# Reading a minibinder's interface with a dirigent protein

The surface this binder covers is a patch of strands bordered by loops, where exposed hydrophobic side chains lie among charged groups and accessible backbone. It belongs to a dirigent protein from Pentapetalae, and the sequence may represent one domain.

Target: MASFEAQTLFILFFTLFFIKINGEFSRQSINMSTKRMEKITRLHFYFHDIVDGKHTTAMQIIRLPNKTATSFGTTFMVDDLLTEKPKPTSKLVGRAQGIYAFASQIDFGLLMVMNCSFSEGIYNGSAISIGRNAVLDTVREMPIVGGSGIFRFARGYALAKTVWPNKNGDAIVEYNVTVVHL

Starting minibinder, 67 residues: MDEEKLTPDARRKYRLLLAFEEKQDEFYAKHGFDTPEFAHLQPEDLTPDQAAEFLAALAEFRRKVDA

The two are predicted to dock like this:
């Protein structure tokens, strides 16, 4: 039969052990430093969207029976190459993976949920995430809505310009990206 | 009818896009690109003169969109 001291020590140990292994759901800190250095990274690459056919990089995943002028609701899953130059066989610098959808009934705005995952130099394994696309504009500003790896806490913008529009919907798009990150 | 629900700016850009697509159709037919083998036509498939013609049409479309 355990003594009072032994039982007390066991309870204290068990309590301290559970405190030690129990994590917190939330933890908050106030950073009082105002002199954190931020980086500005400029990226330049070409995005290659190949729609329909046997060699597609963009697959329609939501199809509607009645097309509207804006194709509202039409949705594609993409795994598109990012290259250094407009030529599709030029140096690969990453992949853009995610979805885009025709998200407007009154204009041609695309919802983009796209992660540009890089495979070049120090950016290998890091990614940025890109948002809304006013796709009919010559140059469209698209928000940087996040990032990972080197691009943690990323914000900024991309300027996108279609440099090759194919009549079947294929496109080569030039991206000039400005990322502010830590 | 469907395009009548567009904003005025979106309708203008839509009509410019349709006109540009008509020029693309003419370009494809003129140069023999209107076959299945060229469904995914690439810039490298063009001669320099064909590329210049295509880029001129694209630049005209862009000027009208930006106007």
């Amino acid at each position: 039969m355990a003594s009072f001291e032994a039982q007390t020590l066991f309870i204290l140990f068990f309590t301290l052990f559970f405190i030690k292994i129990n994590g917190e759901f939330s933890r908050q800190s106030i950073n009082m430093s105002t002199k954190r250095m931020e980086k500005i990274t400029r990226l330049h690459f070409y995005f290659h969207d190949i729609v329909d056919g046997k060699h597609t990089t963009a697959m329609q995943i939501i199809r509607l029976p009645n097309k509207t002028a804006t194709s509202f609701g039409t949705t594609f899953m993409v795994d598109d190459l990012l290259t250094e130059k407009p030529k599709p066989t030029s140096k690969l610098v990453g992949r853009a993976q995610g979805i885009y959808a025709f998200a407007s009934q009154i204009d041609f705005g695309l919802l983009m949920v796209m992660n540009c995952s890089f495979s070049e130099g120090i950016y290998n394994g890091s990614a940025i995430s890109i948002g809304r696309n006013a796709v009919l504009d010559t140059v469209r500003e698209m928000p940087i809505v996040g990032g990972s790896g080197i691009f943690r806490f990323a914000r900024g913008y991309a300027l996108a310009k279609t440099v090759w529009p194919n009549k079947n919907g294929d496109a080569i798009v030039e991206y000039n990206v400005t990322v502010v990150h830590l | 009818m469907d395009e009548e629900k567009l904003t005025p700016d979106a309708r203008r850009k839509y009509r410019l896009l349709l006109a540009f697509e008509e020029k693309q159709d003419e370009f494809y037919a003129k140069h023999g690109f209107d076959t299945p083998e060229f469904a995914h036509l690439q810039p490298e498939d063009l001669t320099p003169d064909q590329a210049a013609e295509f880029l001129a049409a694209l630049a005209e479309f862009r000027r009208k969109v930006d106007a």

All structures and binding effects here are computed rather than measured, so they may be mistaken.

On the strands, the binder covers target W164, P165 and I172. In the loops, it reaches target residues such as D52, I106, F108, T138 and K167. Each variant is built from, and compared with, the working design, meaning the best so far.

## 1. P43F

Binder loop residue P43 rests against target W164 and I172. True or false: P43F would cost the binder some binding.

Prediction: False; binding is retained. F43 still touches target W164 but leaves I172, so the larger ring seems to offer no net advantage. The working design keeps proline.

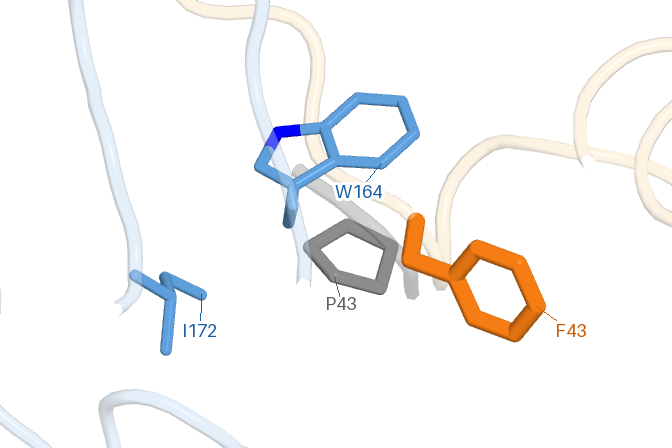
P43F beside target W164 and I172, with the old side chain gray, the new one orange and target residues blue. The close-ups each come from a single predicted structure, whose polar contacts are dashed; the text counts only contacts that most of the models share.

## 2. F54Y

F54, in the binder's second helix, lies against target W164 and P165. Is binding diminished in the F54Y variant?

Prediction: No; it is enhanced. The ring stays on target W164, and the added hydroxyl hydrogen-bonds to the backbone of P165. Gaining a polar anchor while keeping aromatic packing probably explains the improvement. F54Y joins the working design.

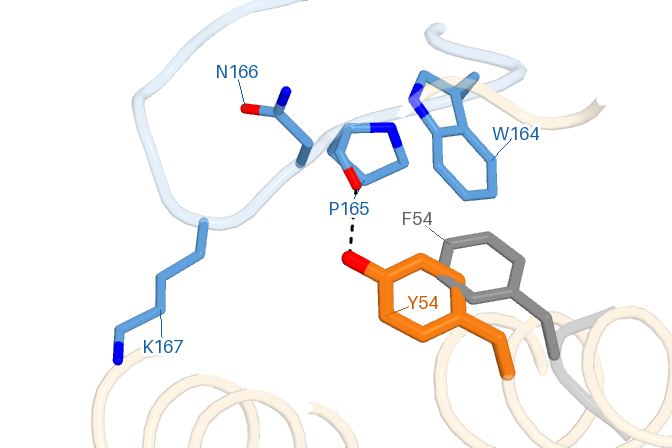
F54Y with target W164, P165, N166 and K167.

## 3. H40N

Binder loop residue H40 touches target I50 and D170, and hydrogen-bonds to D170 and the D52 backbone. Give me a call on H40N: keep, cut, or indifferent?

Prediction: Keep; binding improves. N40 gives up the packing, preserves those hydrogen bonds and adds one to the backbone of target K54. The compact amide may suit this polar pocket in the current design, and it carries forward.

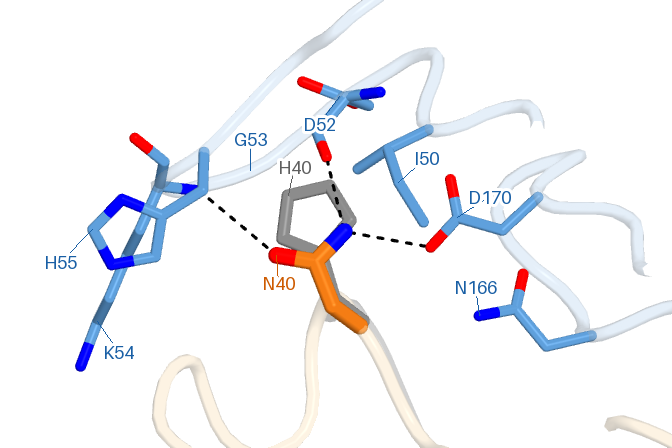
H40N among target residues including I50, D52, K54 and D170.

## 4. M1F+F20L

The binder's terminal M1 touches target T68, while F20 in its first helix sits on target P165. True or false: M1F+F20L would sacrifice some binding.

Prediction: True, and the loss is large. F1 touches target T68 and A69, but L20 has no steady contact, and binder Y28 loses its hydrogen bond to the target K167 backbone. Aromatic rings pack well on proline, making F20L the likelier culprit, though this pair cannot separate the effects. Neither substitution is kept.

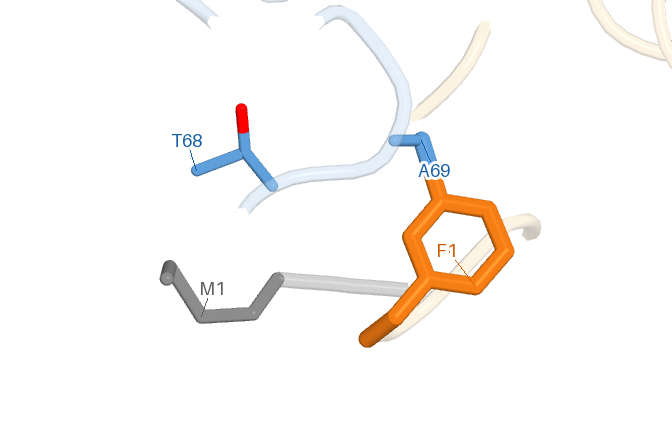
M1F near target T68 and A69, with the old binder laid onto the new pose.

## 5. P36H

P36 sits in a binder loop and makes no lasting contact with the target. Is binding diminished with P36H?

Prediction: Yes, severely. The variant cannot be placed reliably on the target, so contacts do not explain the loss. Proline restricts the backbone and may shape the loop that carries binder N40, L41 and P43. P36 stays.

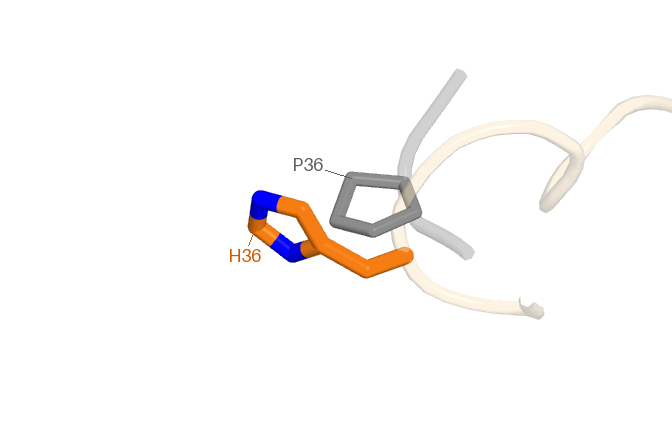
P36H, with no target residue close enough to draw.

## 6. P36L

The same binder proline, without a steady target partner, now becomes hydrophobic leucine. What is your call on P36L: keep, cut, or indifferent?

Prediction: Cut; binding worsens sharply. Again, no dependable bound arrangement emerges. That chemically different replacements both fail suggests a need for proline's backbone constraint. The working design is unchanged.

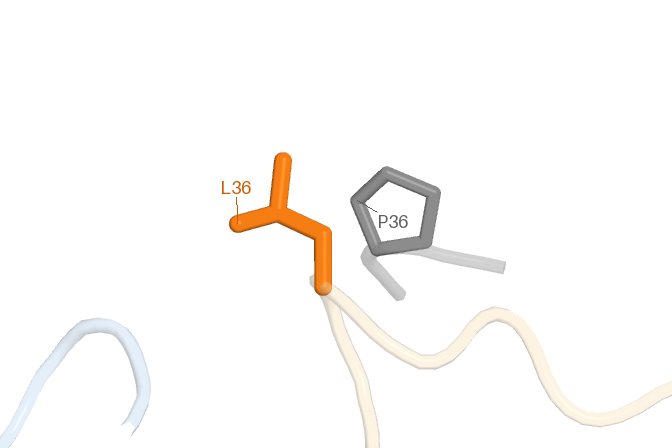
P36L, with no target residue within drawing range.

## 7. A10G+A39E

A10, in the binder's first helix, contacts target D107 and F108. Binder loop residue A39 only grazes target G53, N166, N168 and D170. True or false: A10G+A39E would cost some binding.

Prediction: False; it gains binding. E39 settles against target G53 and hydrogen-bonds to the K54 backbone, while G10 merely brushes its target neighbours. Binder T7 gains a hydrogen bond to the target I106 backbone, and binder K13 now touches target F108. A closer fit at either loop could be responsible. Both substitutions enter the working design.

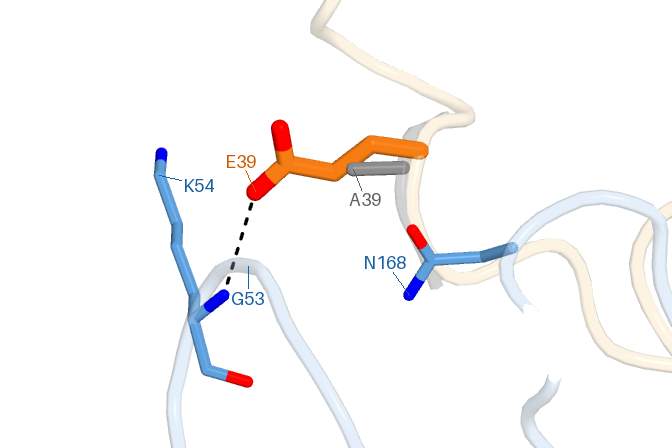
A39E with target G53, K54 and N168.

## 8. Q24D

Q24, in the binder's first helix, lies along target K167. Does the Q24D variant bind less well?

Prediction: Yes, far less well. An acid near lysine looks attractive, yet the modelled complex becomes too uncertain to read contacts from. Aspartate is shorter, favors helices less and may repel neighbouring binder D25, any of which could contribute. Q24 is retained.

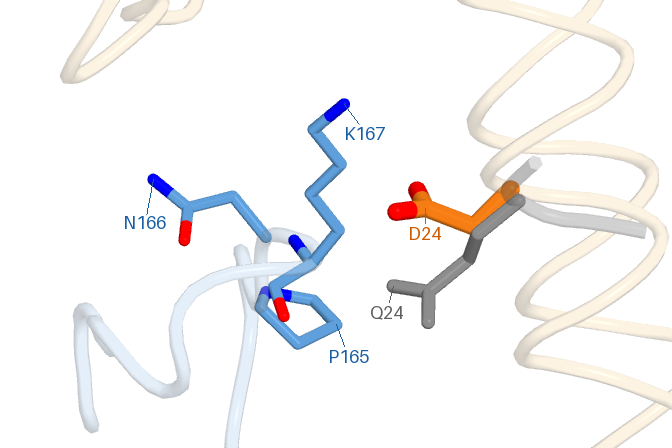
Q24D with target P165, N166 and K167.

## 9. K5R

K5, in the binder's opening loop, skims target Q105 and I106. Keep, cut, or indifferent on K5R?

Prediction: Indifferent; binding is flat. R5 leans on target Q105 and hydrogen-bonds to it, but that may only repay the cost of displacing water and ordering a flexible side chain. The working design keeps K5.

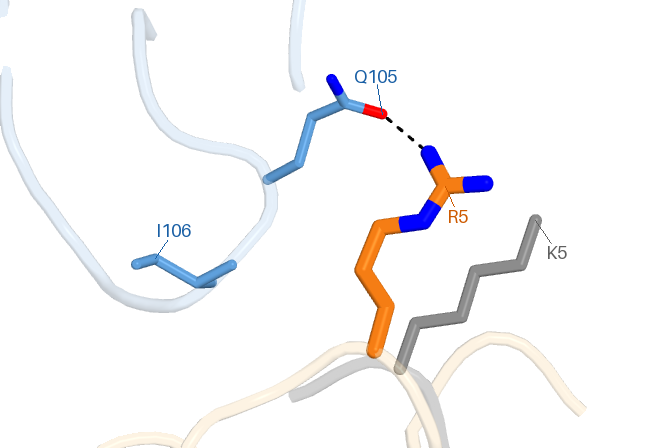
K5R beside target Q105 and I106.

## 10. R62Q

R62, in the binder's second helix, touches target T138 and hydrogen-bonds to the T162 backbone, with its positive charge near target K161. True or false: R62Q would give up some binding.

Prediction: False; binding is gained. Q62 preserves the packing and the hydrogen bond, and its own backbone bonds to target T138, although binder K13 slips off target F108. Relief of repulsion from target K161 is the likely benefit. R62Q carries forward.

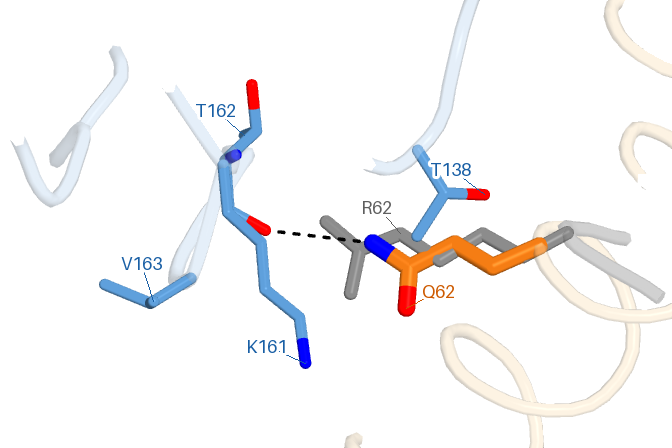
R62Q with target T138, K161, T162 and V163.

## 11. G10A+A19E

In the binder's first helix, G10 lightly brushes target I106, D107 and F108, while binder A19 has no regular partner. Is binding diminished in the G10A+A19E variant?

Prediction: No, it is about the same. A10 regains contact with target D107 and F108, binder L6 also reaches F108, and E19 stays unengaged. This hints that A39E drove the gain in variant 7, although A19E clouds the comparison. Neither substitution is adopted.

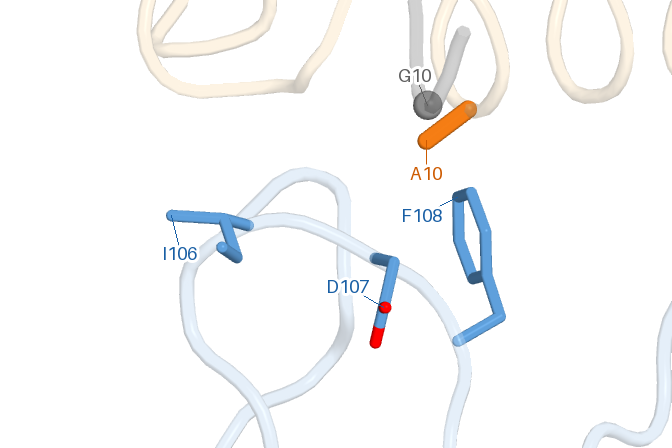
G10A with target I106, D107 and F108.

## 12. F20Q

Binder F20 presents its ring to target P165 from the first helix. Give me a call on F20Q: keep, cut, or indifferent?

Prediction: Cut; binding worsens greatly. Q20 holds no steady contact, and binder N40 loses its bond to the target K54 backbone, though binder M1 picks up target T68. Both leucine and glutamine lose touch with target P165, which suggests that the broad aromatic face matters. F20 stays.

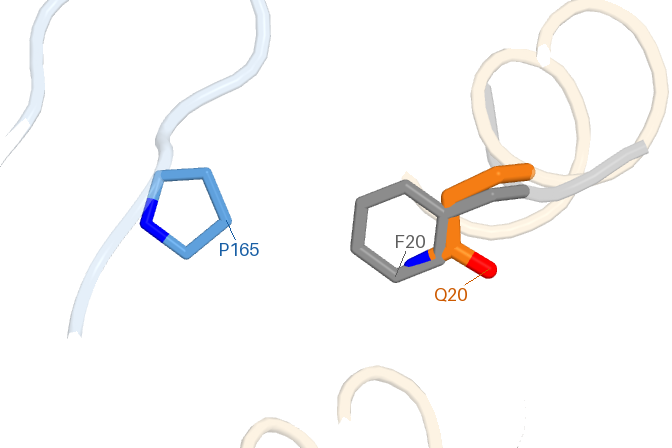
F20Q beside target P165.

## 13. D9E

D9, in the binder's first helix, has no persistent target contact. True or false: D9E would cost the binder some binding.

Prediction: False; binding is retained. E9 finds no partner either, and lengthening an unengaged acid apparently changes little. The working design keeps D9.

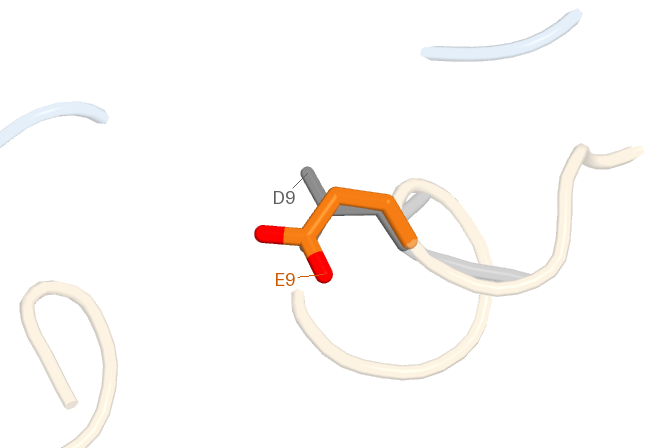
D9E, with no target residue near enough to show.

## 14. N40H

Binder loop residue N40 hydrogen-bonds to target D170 and the backbones of D52 and K54. Is binding diminished by the reversal N40H?

Prediction: No, it is essentially unchanged. H40 keeps those bonds, adds one to target N168 and touches I50 and D170, while binder E44 meets target P88. Histidine now reaches the target K54 backbone, which it did not before variant 3. Asparagine's earlier advantage may therefore have depended on surroundings that have since changed. N40 remains.

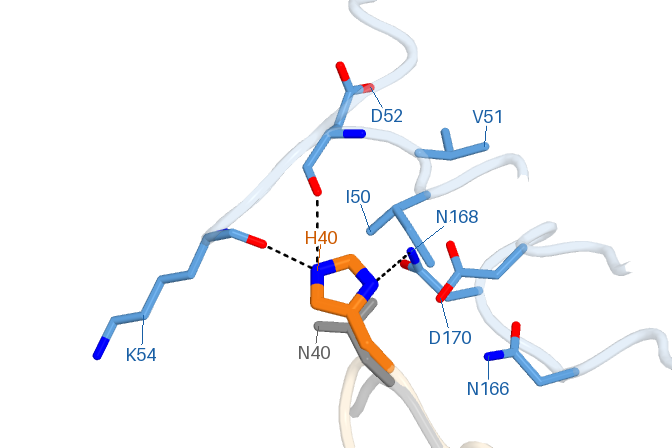
N40H among target residues including I50, D52, K54, N168 and D170.

## 15. E44D

Binder loop residue E44 makes only glancing contact with target K87 and P88. Your call on E44D: keep, cut, or indifferent?

Prediction: Indifferent; binding is flat. D44 forms a salt bridge with target K87, but binder N40 loses its bond to the target K54 backbone. The changes may cancel, and E44 stays.

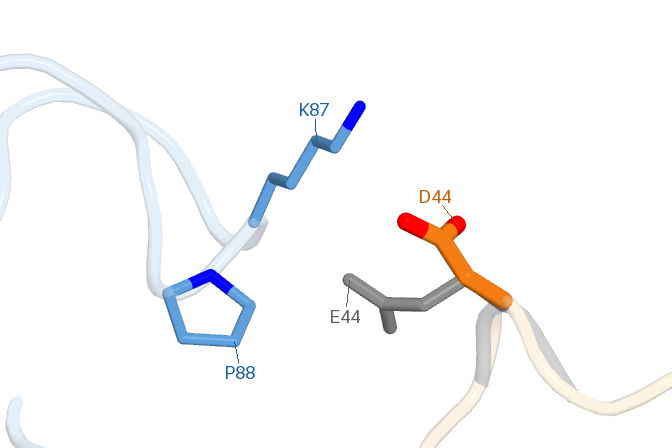
E44D beside target K87 and P88.

## What this target wants

The best design overall is variant 10, carrying A10G+A39E+H40N+F54Y+R62Q. It is predicted to bind far better than the start, and its interface is modelled with confidence.

Final design: MDEEKLTPDGRRKYRLLLAFEEKQDEFYAKHGFDTPEFENLQPEDLTPDQAAEYLAALAEFQRKVDA

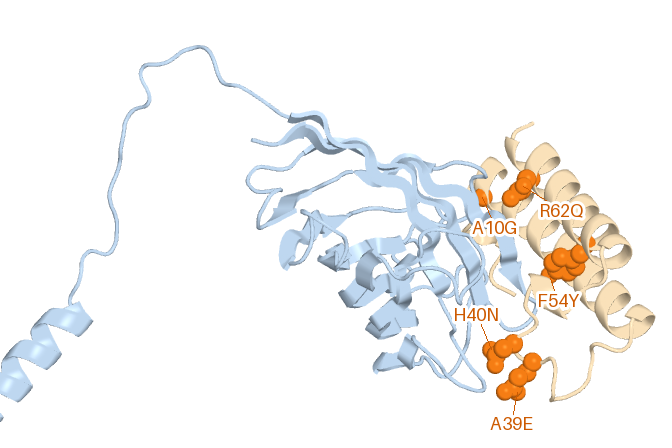
The final complex, with the target pale blue, the binder pale orange and side chains that differ from the start as orange spheres.

The predictions favor a hydrophobic centre, with binder L41, P43, L46 and Y54 around target W164, and binder F20 and L58 on target P165. Binder position 20 appears to need an aromatic ring, position 54 benefits from a ring whose hydroxyl reaches the target backbone, and position 43 accepts proline or phenylalanine.

Around that centre, they favor polar binder side chains that bond to target backbone: glutamate at 39, asparagine or histidine at 40, and neutral glutamine at 62. The final model also retains salt bridges from binder K13 to target D137 and from binder D25 to target K167, while binder L6, T7 and Y14 cover the target loop bearing I106 and F108.

The predictions argue against positive charge beside target K161, aspartate in place of binder Q24, and loss of binder F20 or P36, even though that proline has no steady target contact. Extra contacts from binder positions 5 and 44 bring no predicted gain, so judge a new contact by what happens to the whole interface.